# Reviewing an antibody Fv against the HCLS1-binding protein 3 PX domain

The starting design was an antibody Fv with no well-defined position on its target, the PX domain of human HCLS1-binding protein 3. All structures and binding effects here were computed, not measured.

Target sequence: GLDLTVPQHQEVRGKMMSGHVEYQILVVTRLAAFKSAKHRPEDVVQFLVSKKYSEIEEFYQKLSSRYAAASLPPLPRKVLFVGESDIRERRAVFNEILRCVSKDAELAGSPELLEFLGTRSPGA

Starting design: VH: QVQLVQSGAEVKKPGSSVKVSCKASGYTFSSHPIHWVRQAPGQGLEWIGVIDLEEDMLAYNQKFKGRATITADKSTSTAYMELSSLRSEDTAVYYCARNGPDLDYRNQIIDVWGQGTLVTVSS VL: QIQLTQSPSSLSASVGDRVTITCSASSSDSDFYWYQQKPGKAPKAWIYKTSNLESGVPSRFSGSGSGTDYTLTISSLQPEDFATYYCQQGYEDSVTFGGGTKVEIK

Predicted complex (target, then binder):
């Protein structure tokens, strides 16, 4: 199957006020979409995907609008000044959201998730 | 160089509105948030709010919610602050000010200030 | 909303004195910033992220602090240091300034 967690984050020098926080999503999967020719069908691949709050927010909104995902936990509120406690809360909630997504067969196979994890682009 | 130039002094009657402009030059306007801060005669600094066009964030001091409106026009590199339902206690110098360059992550320094706009509210 | 308690509100000291200004916050989640303002002028950025001096700020100024308590110190007061100093913190969706400390030279 598919296992998604947010084990860590990094803070990236960038824009004023927030410099931004990227959340490291650990993907552990057997799905063929994430494998190359050198992998066997039974192989498990593991990689990290870095996402900022706004990218996770966009993904969340896409799922909510398309799949009637009433069971997903609400996103933490967007704030102007991201502190250490905000980062901890965001990681915990993002962990739970991605856990719910990975356990729901429709969401776990969704084009929105695969695009979010970087396996395809719209129109390409 | 980096500069914020504000509109001129205003004299207003109670109950009216004022809109102060702040034209930025010498940097990429949309890459730095713009704060508005006021200072009544003989008093301290009071934050009104901020607009961050790049992150699409707009925040206000709760004291001014419902009365203050902050906007910006990228094409003219100009920020605006409008305060409605003016009272005599709104008499103050109003500053626009820029969040400084990010030399380190989460730097919140307000580094470049406009010259200030005196708004006088009197009968 | 964050509350910033800045003290003293004013002080008078002699050239050469060590001056300490304190600022206490209701939240320990963010760094502190300091501004200098002279009469009739806009504030100037002075100290960023608790302890870093802005370009051009004399080395007699220092900032320190942890948790909720922060200080600005002038090790040997000079006549040009006559000004009002403000602390500032941002937390969640708001920015708060301290009430200011007016430093007067005897």
């Amino acid at each position: 199957g598919l296992d998604l967690t947010v084990p860590q984050h990094q803070e990236v020098r960038g824009k004023m006020m927030s410099g931004h926080v990227e959340y490291q999503i650990l993907v552990v999967t057997r799905l063929a979409a994430f494998k190359s020719a050198k992998h066997r069908p039974e192989d498990v691949v593991q990689f990290l995907v870095s996402k900022k709050y706004s990218e996770i927010e966009e993904f969340y909104q896409k799922l909510s609008s398309r799949y009637a995902a009433a069971s997903l936990p609400p996103l933490p509120r967007k704030v102007l000044f991201v502190g250490e406690s905000d980062i901890r809360e965001r990681r915990a909630v993002f962990n739970e959201i991605l856990r719910c997504v990975s356990k729901d067969a429709e969401l776990a196979g969704s084009p929105e998730l695969l695009e979010f994890l970087g396996t395809r682009s719209p129109g390409a | 160089q980096v500069q914020l130039v504000q509109s001129g002094a205003e004299v207003k009657k109670p109950g009216s509105s004022v809109k102060v402009s702040c034209k930025a030059s010498g940097y990429t306007f949309s890459s730095h948030p713009i704060h508005w801060v006021r200072q009544a005669p003989g008093q301290g600094l009071e934050w009104i709010g901020v607009i961050d066009l790049e992150e699409d964030m707009l925040a206000y001091n709760q004291k001014f919610k419902g009365r203050a409106t902050i906007t910006a026009d990228k094409s003219t590199s100009t920020a605006y602050m409008e305060l409605s339902s003016l009272r005599s206690e709104d008499t103050a110098v109003y500053y626009c000010a820029r969040n400084g360059p990010d030399l380190d992550y989460r730097n919140q320094i307000i580094d470049v200030w406009g010259q200030g706009t005196l708004v006088t509210v009197s009968s | 909303q964050i509350q910033l308690t800045q003290s003293p509100s004013s002080l008078s000291a002699s050239v050469g004195d060590r001056v300490t200004i304190t600022c206490s916050a209701s939240s320990s989640d963010s760094d502190f910033y300091w501004y200098q303002q002279k009469p009739g002028k806009a504030p100037k950025a002075w100290i960023y992220k608790t302890s870093n001096l802005e370009s051009g700020v004399p080395s007699r100024f220092s900032g320190s602090g942890s948790g909720t308590d922060y200080t600005l110190t002038i090790s040997s007061l000079q006549p040009e240091d006559f000004a009002t100093y403000y602390c500032q913190q941002g937390y969640e969706d708001s920015v708060t300034f301290g009430g200011g400390t007016k430093v007067e030279i005897k």

Residues are numbered sequentially along each chain, not by an antibody scheme.

## Round 1: heavy-chain E54D

This edit shortened an acidic CDR-H2 side chain that had no assignable partner. Predicted binding was essentially unchanged. The Fv still could not be placed reliably, and the starting design was retained.

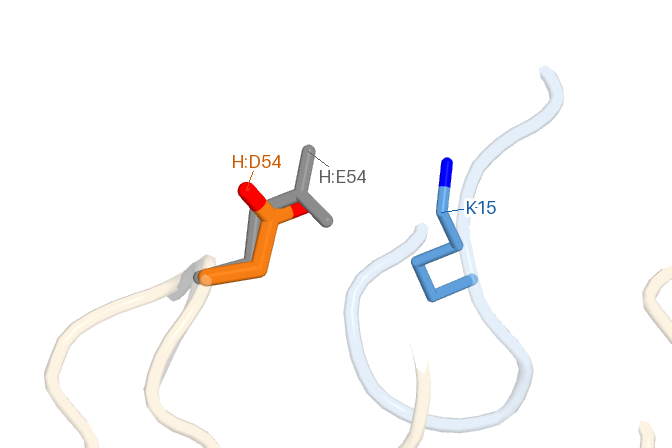
Heavy-chain E54D with target K15, the old binder overlaid on the new pose, showing the old side chain in gray, the new in orange and target residues in blue. Dashes in these pictures mark polar contacts in a single prediction; only those that persist from model to model count as bonds in the text.

## Round 2: heavy-chain L103D

A CDR-H3 leucine, also without defined contacts, became aspartate. The edit was predicted to stabilize the complex and was carried forward. The Fv now had a defined pose in which heavy-chain D103 formed a salt bridge with target K52. A charge pair unavailable to leucine probably helped locate the loop.

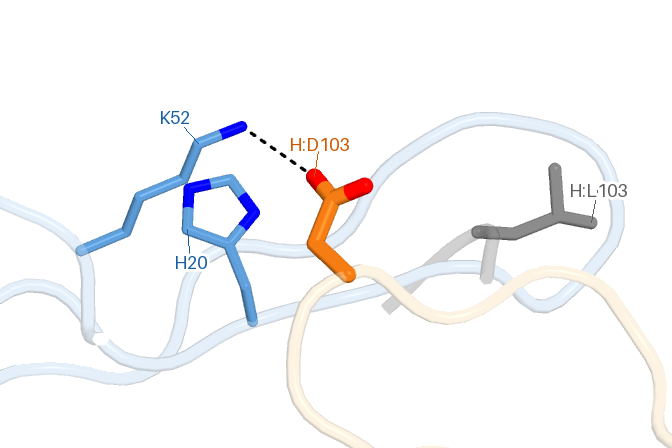
Heavy-chain L103D with target H20 and K52, the old binder overlaid on the new pose.

## Round 3: heavy-chain V50L and Y105L, light-chain D29K

Heavy-chain V50 (CDR-H2) and Y105 (CDR-H3) lay against target L80, and Y105 shared a backbone hydrogen bond with target V82. Light-chain D29 (CDR-L1) hydrogen-bonded to target E84 and S85. Predicted binding was sharply reduced, and the edits were dropped. No reliable pose remained. Reshaping two neighbors of target L80 may have spoiled the fit, though the charge reversal could also have contributed.

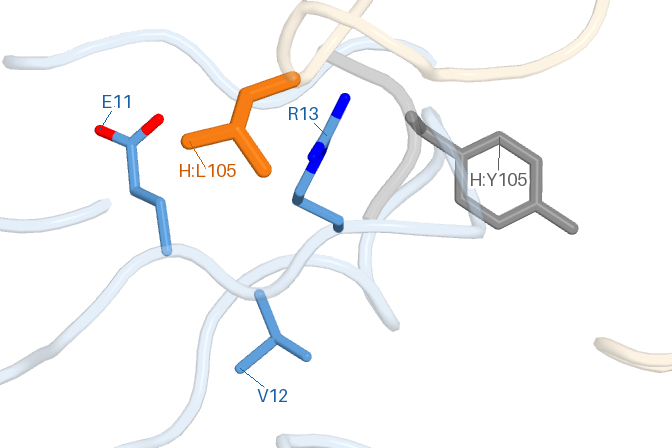
Heavy-chain Y105L with target E11, V12 and R13, the old binder overlaid on the new pose.

## Round 4: heavy-chain D103Y and R106G, light-chain E92G

All three old residues formed salt bridges: heavy-chain D103 with target K52, heavy-chain R106 (CDR-H3) with target E11 and E84, and light-chain E92 (CDR-L3) with target R77. The set was predicted to be probably deleterious and was not kept. The Fv sat differently, with those bridges gone and the two heavy-chain positions hydrogen-bonding to target R13 and K15. The lost charges may have helped orient CDR-H3.

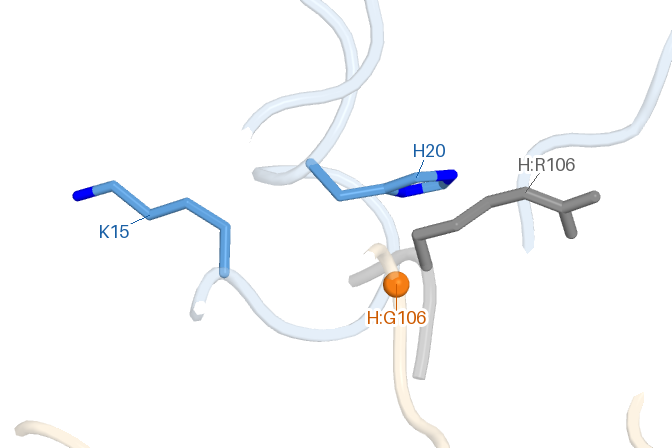
Heavy-chain R106G with target K15 and H20, the old binder overlaid on the new pose.

## Round 5: heavy-chain D52M, N107F and Q108Y

Heavy-chain D52 (CDR-H2) touched target L80, while N107 and Q108 in CDR-H3 met target M17 and F81, respectively. The edits were predicted to be neutral and were left behind. Methionine kept the L80 contact, phenylalanine covered target L80 and F81, and tyrosine reached target E11 and M17 through G19. Heavy-chain M57 lost contact with target V79 and L80, perhaps offsetting the added aromatic packing.

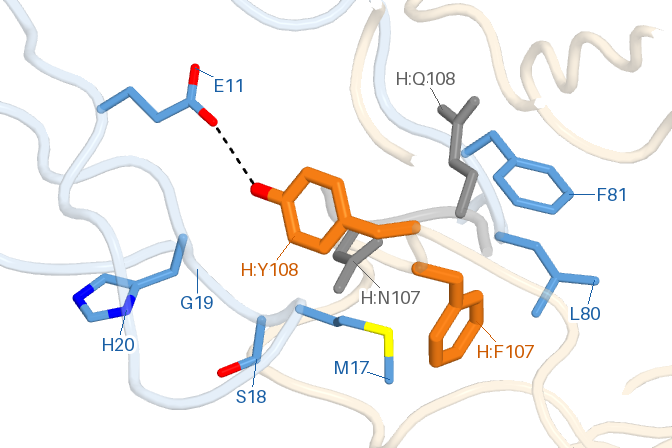
Heavy-chain Q108Y and N107F with target E11, M17 through H20, L80 and F81.

## Round 6: heavy-chain M57F, light-chain D29H and E92M

Heavy-chain M57 (CDR-H2) lay along target K78 through L80. Light-chain D29 and E92 engaged target S85 and R77, respectively, both near acidic target D86. Predicted binding was about the same, so the round 2 design stayed. In a shifted pose, phenylalanine preserved the packing, histidine found no stable partner, and methionine retained backbone hydrogen bonds to target L80 and F81. Relief of charge repulsion may have balanced the lost polar contacts.

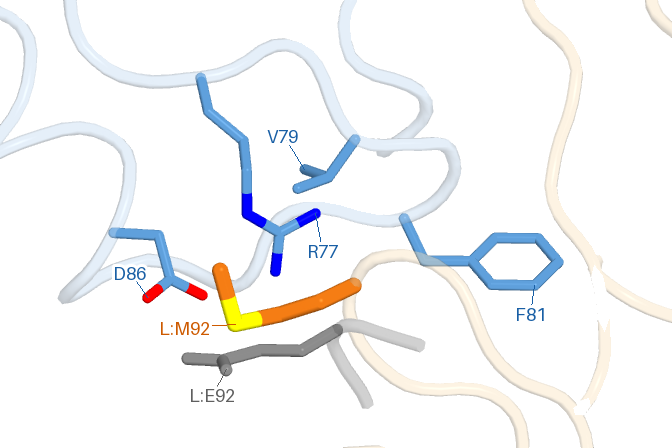
Light-chain E92M with target R77, V79, F81 and D86.

## Round 7: heavy-chain D103Y

This time only the aspartate paired with target K52 was replaced. Tyrosine was predicted to weaken binding and was rejected. As with leucine, the Fv had no dependable placement, suggesting that this position favored a small acid over a bulkier, uncharged side chain.

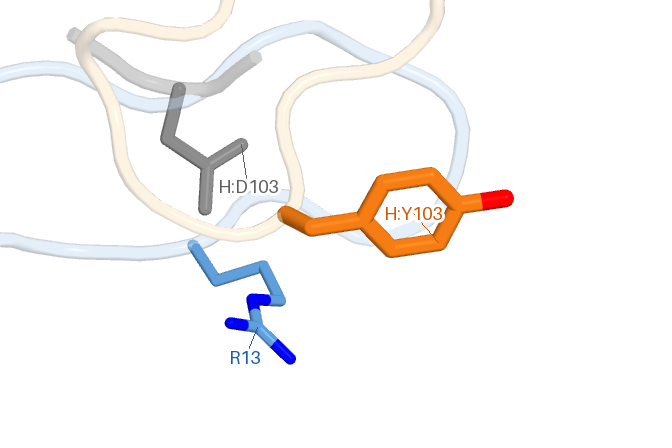
Heavy-chain D103Y with target R13, the old binder overlaid on the new pose.

## Round 8: heavy-chain H35F and M57L, light-chain D29N

Heavy-chain H35 (CDR-H1) touched target F81, heavy-chain M57 lined target K78 through L80, and light-chain D29 met target G83 through S85. The combination was expected to hurt binding and was discarded. The pose became uncertain, leaving no contacts to explain the loss or single out an edit.

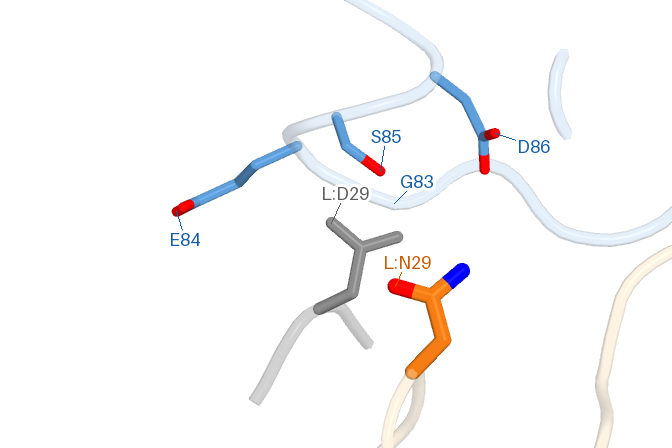
Light-chain D29N with target G83 through D86.

## Round 9: heavy-chain Y105M and Q108I, light-chain V95Q

Heavy-chain Y105 rested on target L80, while heavy-chain Q108 and light-chain V95 (CDR-L3) contacted target F81. These edits were predicted to destabilize the complex and were not adopted. No clear pose survived. Removing an aromatic ring and replacing valine with a polar amide may have disrupted the fit around this hydrophobic patch.

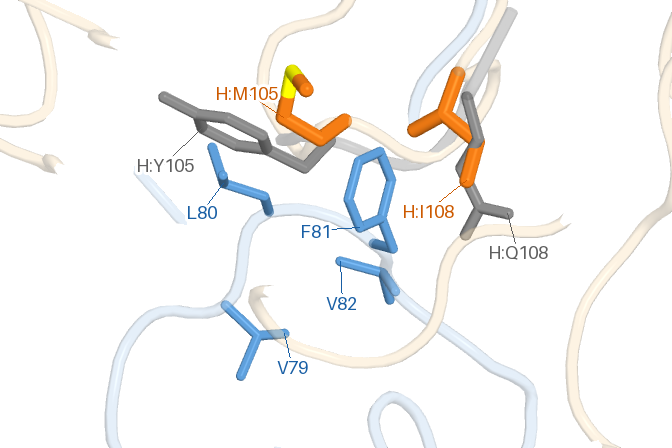
Heavy-chain Y105M and Q108I with target V79 through V82.

## Round 10: heavy-chain R106I, light-chain D29N and G90A

Heavy-chain R106 paired with target E11 and E84, light-chain D29 bonded to target E84 and S85, and light-chain G90 (CDR-L3) grazed target F81. The predicted effect was neutral, and nothing was carried forward. Isoleucine nestled against target residues including V21 and V82, asparagine kept hydrogen bonds to both partners, and alanine contacted F81 more fully. Nonpolar packing may have compensated for the missing salt bridges.

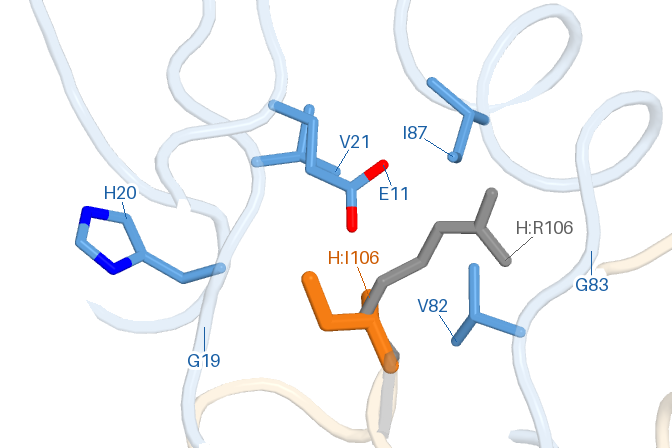
Heavy-chain R106I with target E11, G19 through V21, V82, G83 and I87.

## Round 11: heavy-chain N99Q, light-chain G90A and D93Y

Heavy-chain N99 (CDR-H3) and light-chain G90 only brushed target F81. Light-chain D93 (CDR-L3) paired with target R77 and bonded to the target L80 backbone. Predicted binding was reduced, so the edits were dropped. The Fv lost its defined placement. Three larger side chains may have crowded the target loop, although G90A had been tolerated in round 10.

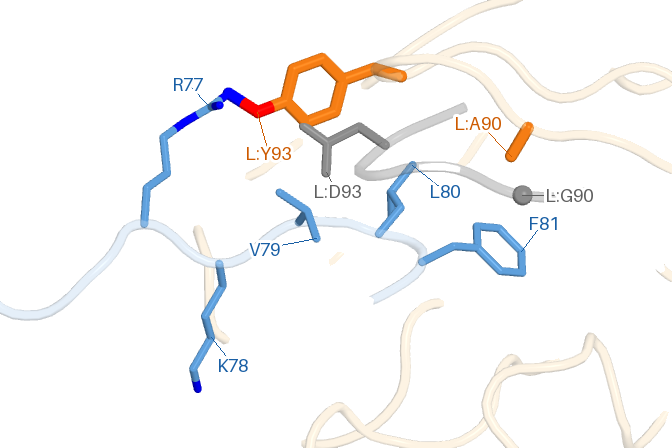
Light-chain D93Y and G90A with target R77 through F81.

## Round 12: light-chain Y91S, E92G and D93N

In CDR-L3, Y91 made only glancing contacts, while E92 and D93 both formed salt bridges with target R77. The set was predicted to be neutral and was not retained. Both bridges disappeared, but glycine kept the backbone hydrogen bonds to target L80 and F81, and asparagine still bonded to the L80 backbone. Recognizing the target's main chain seemed more important here than charge.

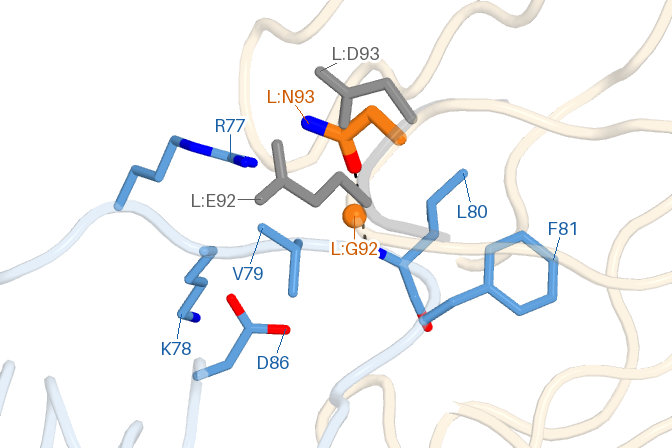
Light-chain E92G and D93N with target R77 through F81 and D86.

## Round 13: heavy-chain S30T, D52S and Q108H

Heavy-chain S30 (CDR-H1) had no persistent partner, whereas D52 and Q108 touched target L80 and F81, respectively. Predicted binding was effectively unchanged, leaving the round 2 sequence as the best design so far. Histidine hydrogen-bonded to the backbone of target M17 through G19, while threonine and serine made no lasting contact. Lost packing, including heavy-chain I109 against target M17, may have cancelled any gain.

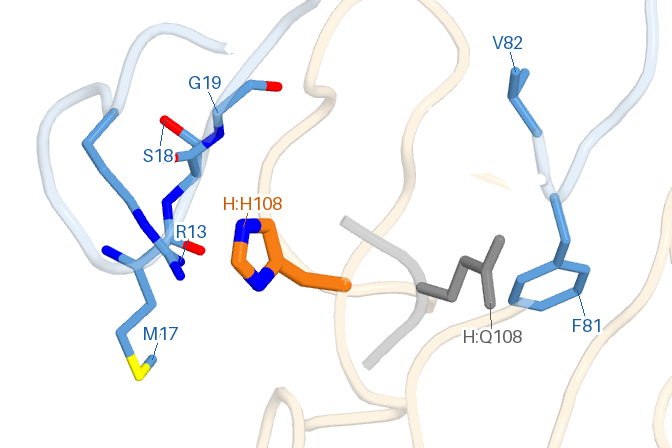
Heavy-chain Q108H with target R13, M17 through G19, F81 and V82.

## Round 14: heavy-chain Q108H, light-chain Y48M and E92G

Heavy-chain Q108 touched target F81, light-chain framework residue Y48 touched target M17, and light-chain E92 paired with target R77 close to target D86. Together the edits were predicted to strengthen binding, and all were carried forward.

Histidine met target S18 and bonded to the target G19 backbone, methionine maintained the M17 contact, and glycine preserved its backbone bonds without placing an acid beside D86. Heavy-chain Y105 also gained packing against target S54, E57 and K78. Less repulsion and a better CDR-H3 fit may have contributed, but no edit was isolated, and both Q108H and E92G had appeared in neutral sets.

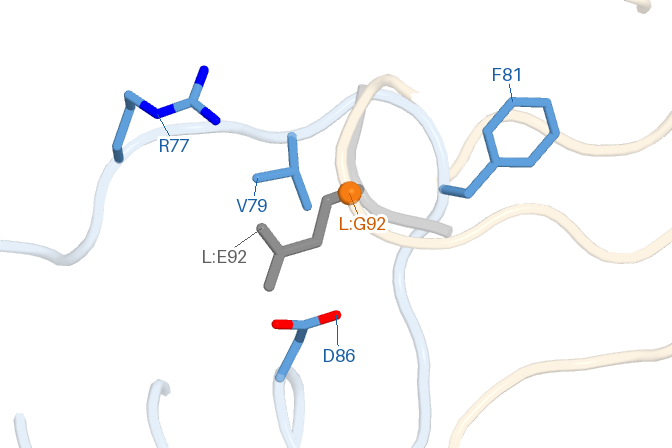
Light-chain E92G with target R77, V79, F81 and D86.

## Round 15: heavy-chain H108D and I109L, light-chain D93N

In CDR-H3, H108 and I109 covered target M17 through G19, while light-chain D93 paired with target R77. The edits were predicted to be strongly deleterious and were rejected. No trustworthy pose remained. Because D93N had been tolerated in round 12, the heavy-chain edits were the likelier cause, perhaps by forcing an unpaired charge against the target loop.

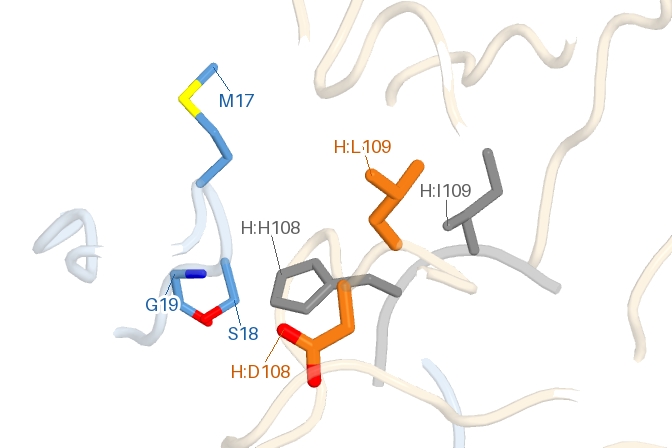
Heavy-chain H108D and I109L with target M17, S18 and G19.

## Round 16: heavy-chain D102E and R106H, light-chain K49R

Heavy-chain D102 (CDR-H3) skimmed target K78, while heavy-chain R106 and light-chain K49 (CDR-L2) both formed salt bridges with target E11. This set was expected to hurt binding, and the round 14 design stayed. The pose shifted, with glutamate against target H20, histidine bonded to target R13, and the new arginine near that same positive residue. Trading both E11 bridges for a repulsion plausibly explained the loss.

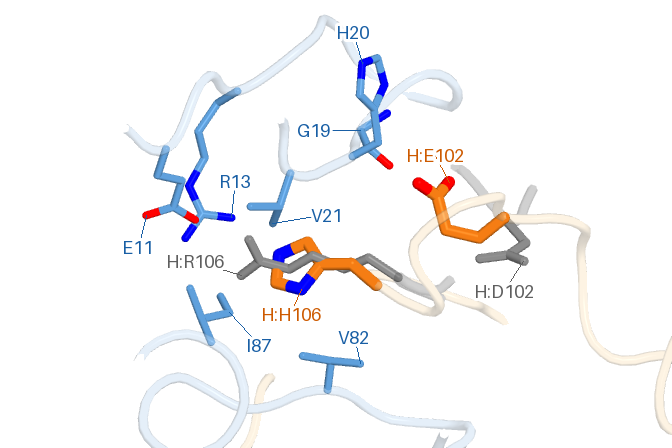
Heavy-chain R106H and D102E with target E11, R13, G19 through V21, V82 and I87.

## Round 17: heavy-chain D52S, light-chain F32N and Y91S

In the best design so far, heavy-chain D52 and light-chain F32 (CDR-L1) had no consistent target contact, and light-chain Y91 only grazed target F81. Predicted binding was improved, and all three edits were kept.

Heavy-chain S52 now touched target L80, while the light-chain replacements added no contacts. The pose shifted, bringing heavy-chain V50 onto target F81 and restoring the bridge from heavy-chain D103 to target K52, which the round 14 design lacked. Smaller side chains may have let the loops settle, though the contacts did not reveal which edit mattered.

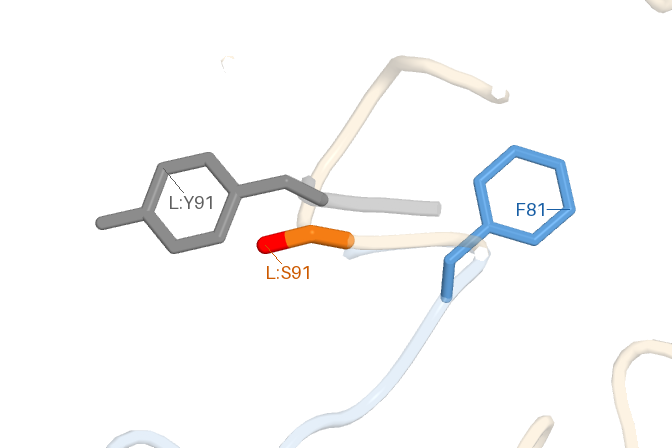
Light-chain Y91S with target F81.

## Round 18: heavy-chain R106H, N107H and H108V

Heavy-chain R106 bridged target E11 and E84, its neighbor N107 brushed target M17 and S18, and heavy-chain H108 touched target F81. R106 and H108 also bonded to the target V82 backbone. The edits were predicted to destabilize the complex and were dropped. Heavy-chain H106 and V108 contacted target F81, and heavy-chain H107 bonded to target E11. These contacts apparently could not replace the lost salt bridges and V82 hydrogen bonds, including that from heavy-chain Y105.

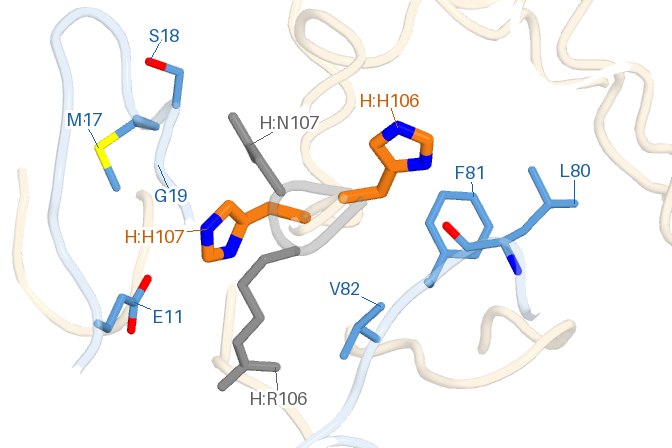
Heavy-chain R106H and N107H with target E11, M17 through G19 and L80 through V82.

## The resulting design

The overall best came from round 17, carrying heavy-chain D52S, L103D and Q108H with light-chain F32N, Y48M, Y91S and E92G. Its predicted binding was greatly improved over the start, with moderate confidence in the modelled interface.

Final design: VH: QVQLVQSGAEVKKPGSSVKVSCKASGYTFSSHPIHWVRQAPGQGLEWIGVISLEEDMLAYNQKFKGRATITADKSTSTAYMELSSLRSEDTAVYYCARNGPDDDYRNHIIDVWGQGTLVTVSS VL: QIQLTQSPSSLSASVGDRVTITCSASSSDSDNYWYQQKPGKAPKAWIMKTSNLESGVPSRFSGSGSGTDYTLTISSLQPEDFATYYCQQGSGDSVTFGGGTKVEIK

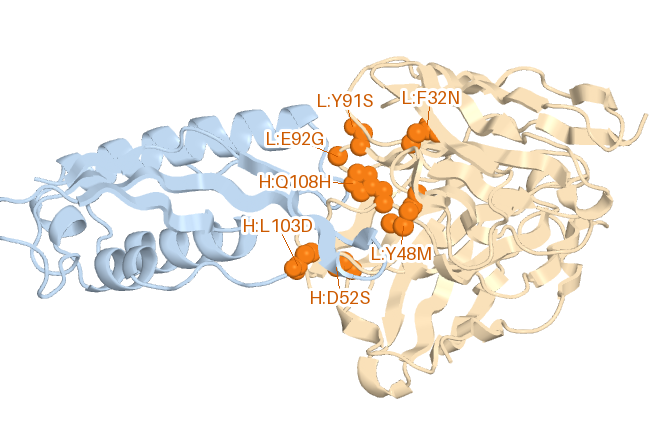
The final complex, with the target pale blue, the binder pale orange and side chains that differ from the start as orange spheres.

## What this target wants from a binder

The predictions favored a close fit around target L80 and F81, supplied by heavy-chain H35, V50, S52, M57, Y105 and H108 and light-chain V95. Both sets that replaced heavy-chain Y105 with a nonaromatic residue were predicted to hurt. At heavy-chain 108, uncharged hydrogen-bonding side chains (glutamine, histidine and tyrosine) were accommodated, whereas isoleucine, valine and aspartate appeared only in unfavorable sets.

Around that patch, the clearest preference was for aspartate at heavy-chain 103, facing target K52, the only preference supported by single edits. Heavy-chain R106 and light-chain K49 complemented target E11. Isoleucine at 106 was tolerated in one combination, but sets with histidine fared worse, as probably did the one with glycine.

Light-chain 92 worked through backbone hydrogen bonds to target L80 and F81, for which glycine sufficed, and salt bridges to target R77 appeared dispensable. Light-chain 48 could cover target M17 with tyrosine or methionine. Overall, the predictions favored preserving backbone hydrogen bonds and the CDR-H3 charge pairs while avoiding extra bulk around the hydrophobic patch, where added contacts alone brought no gain.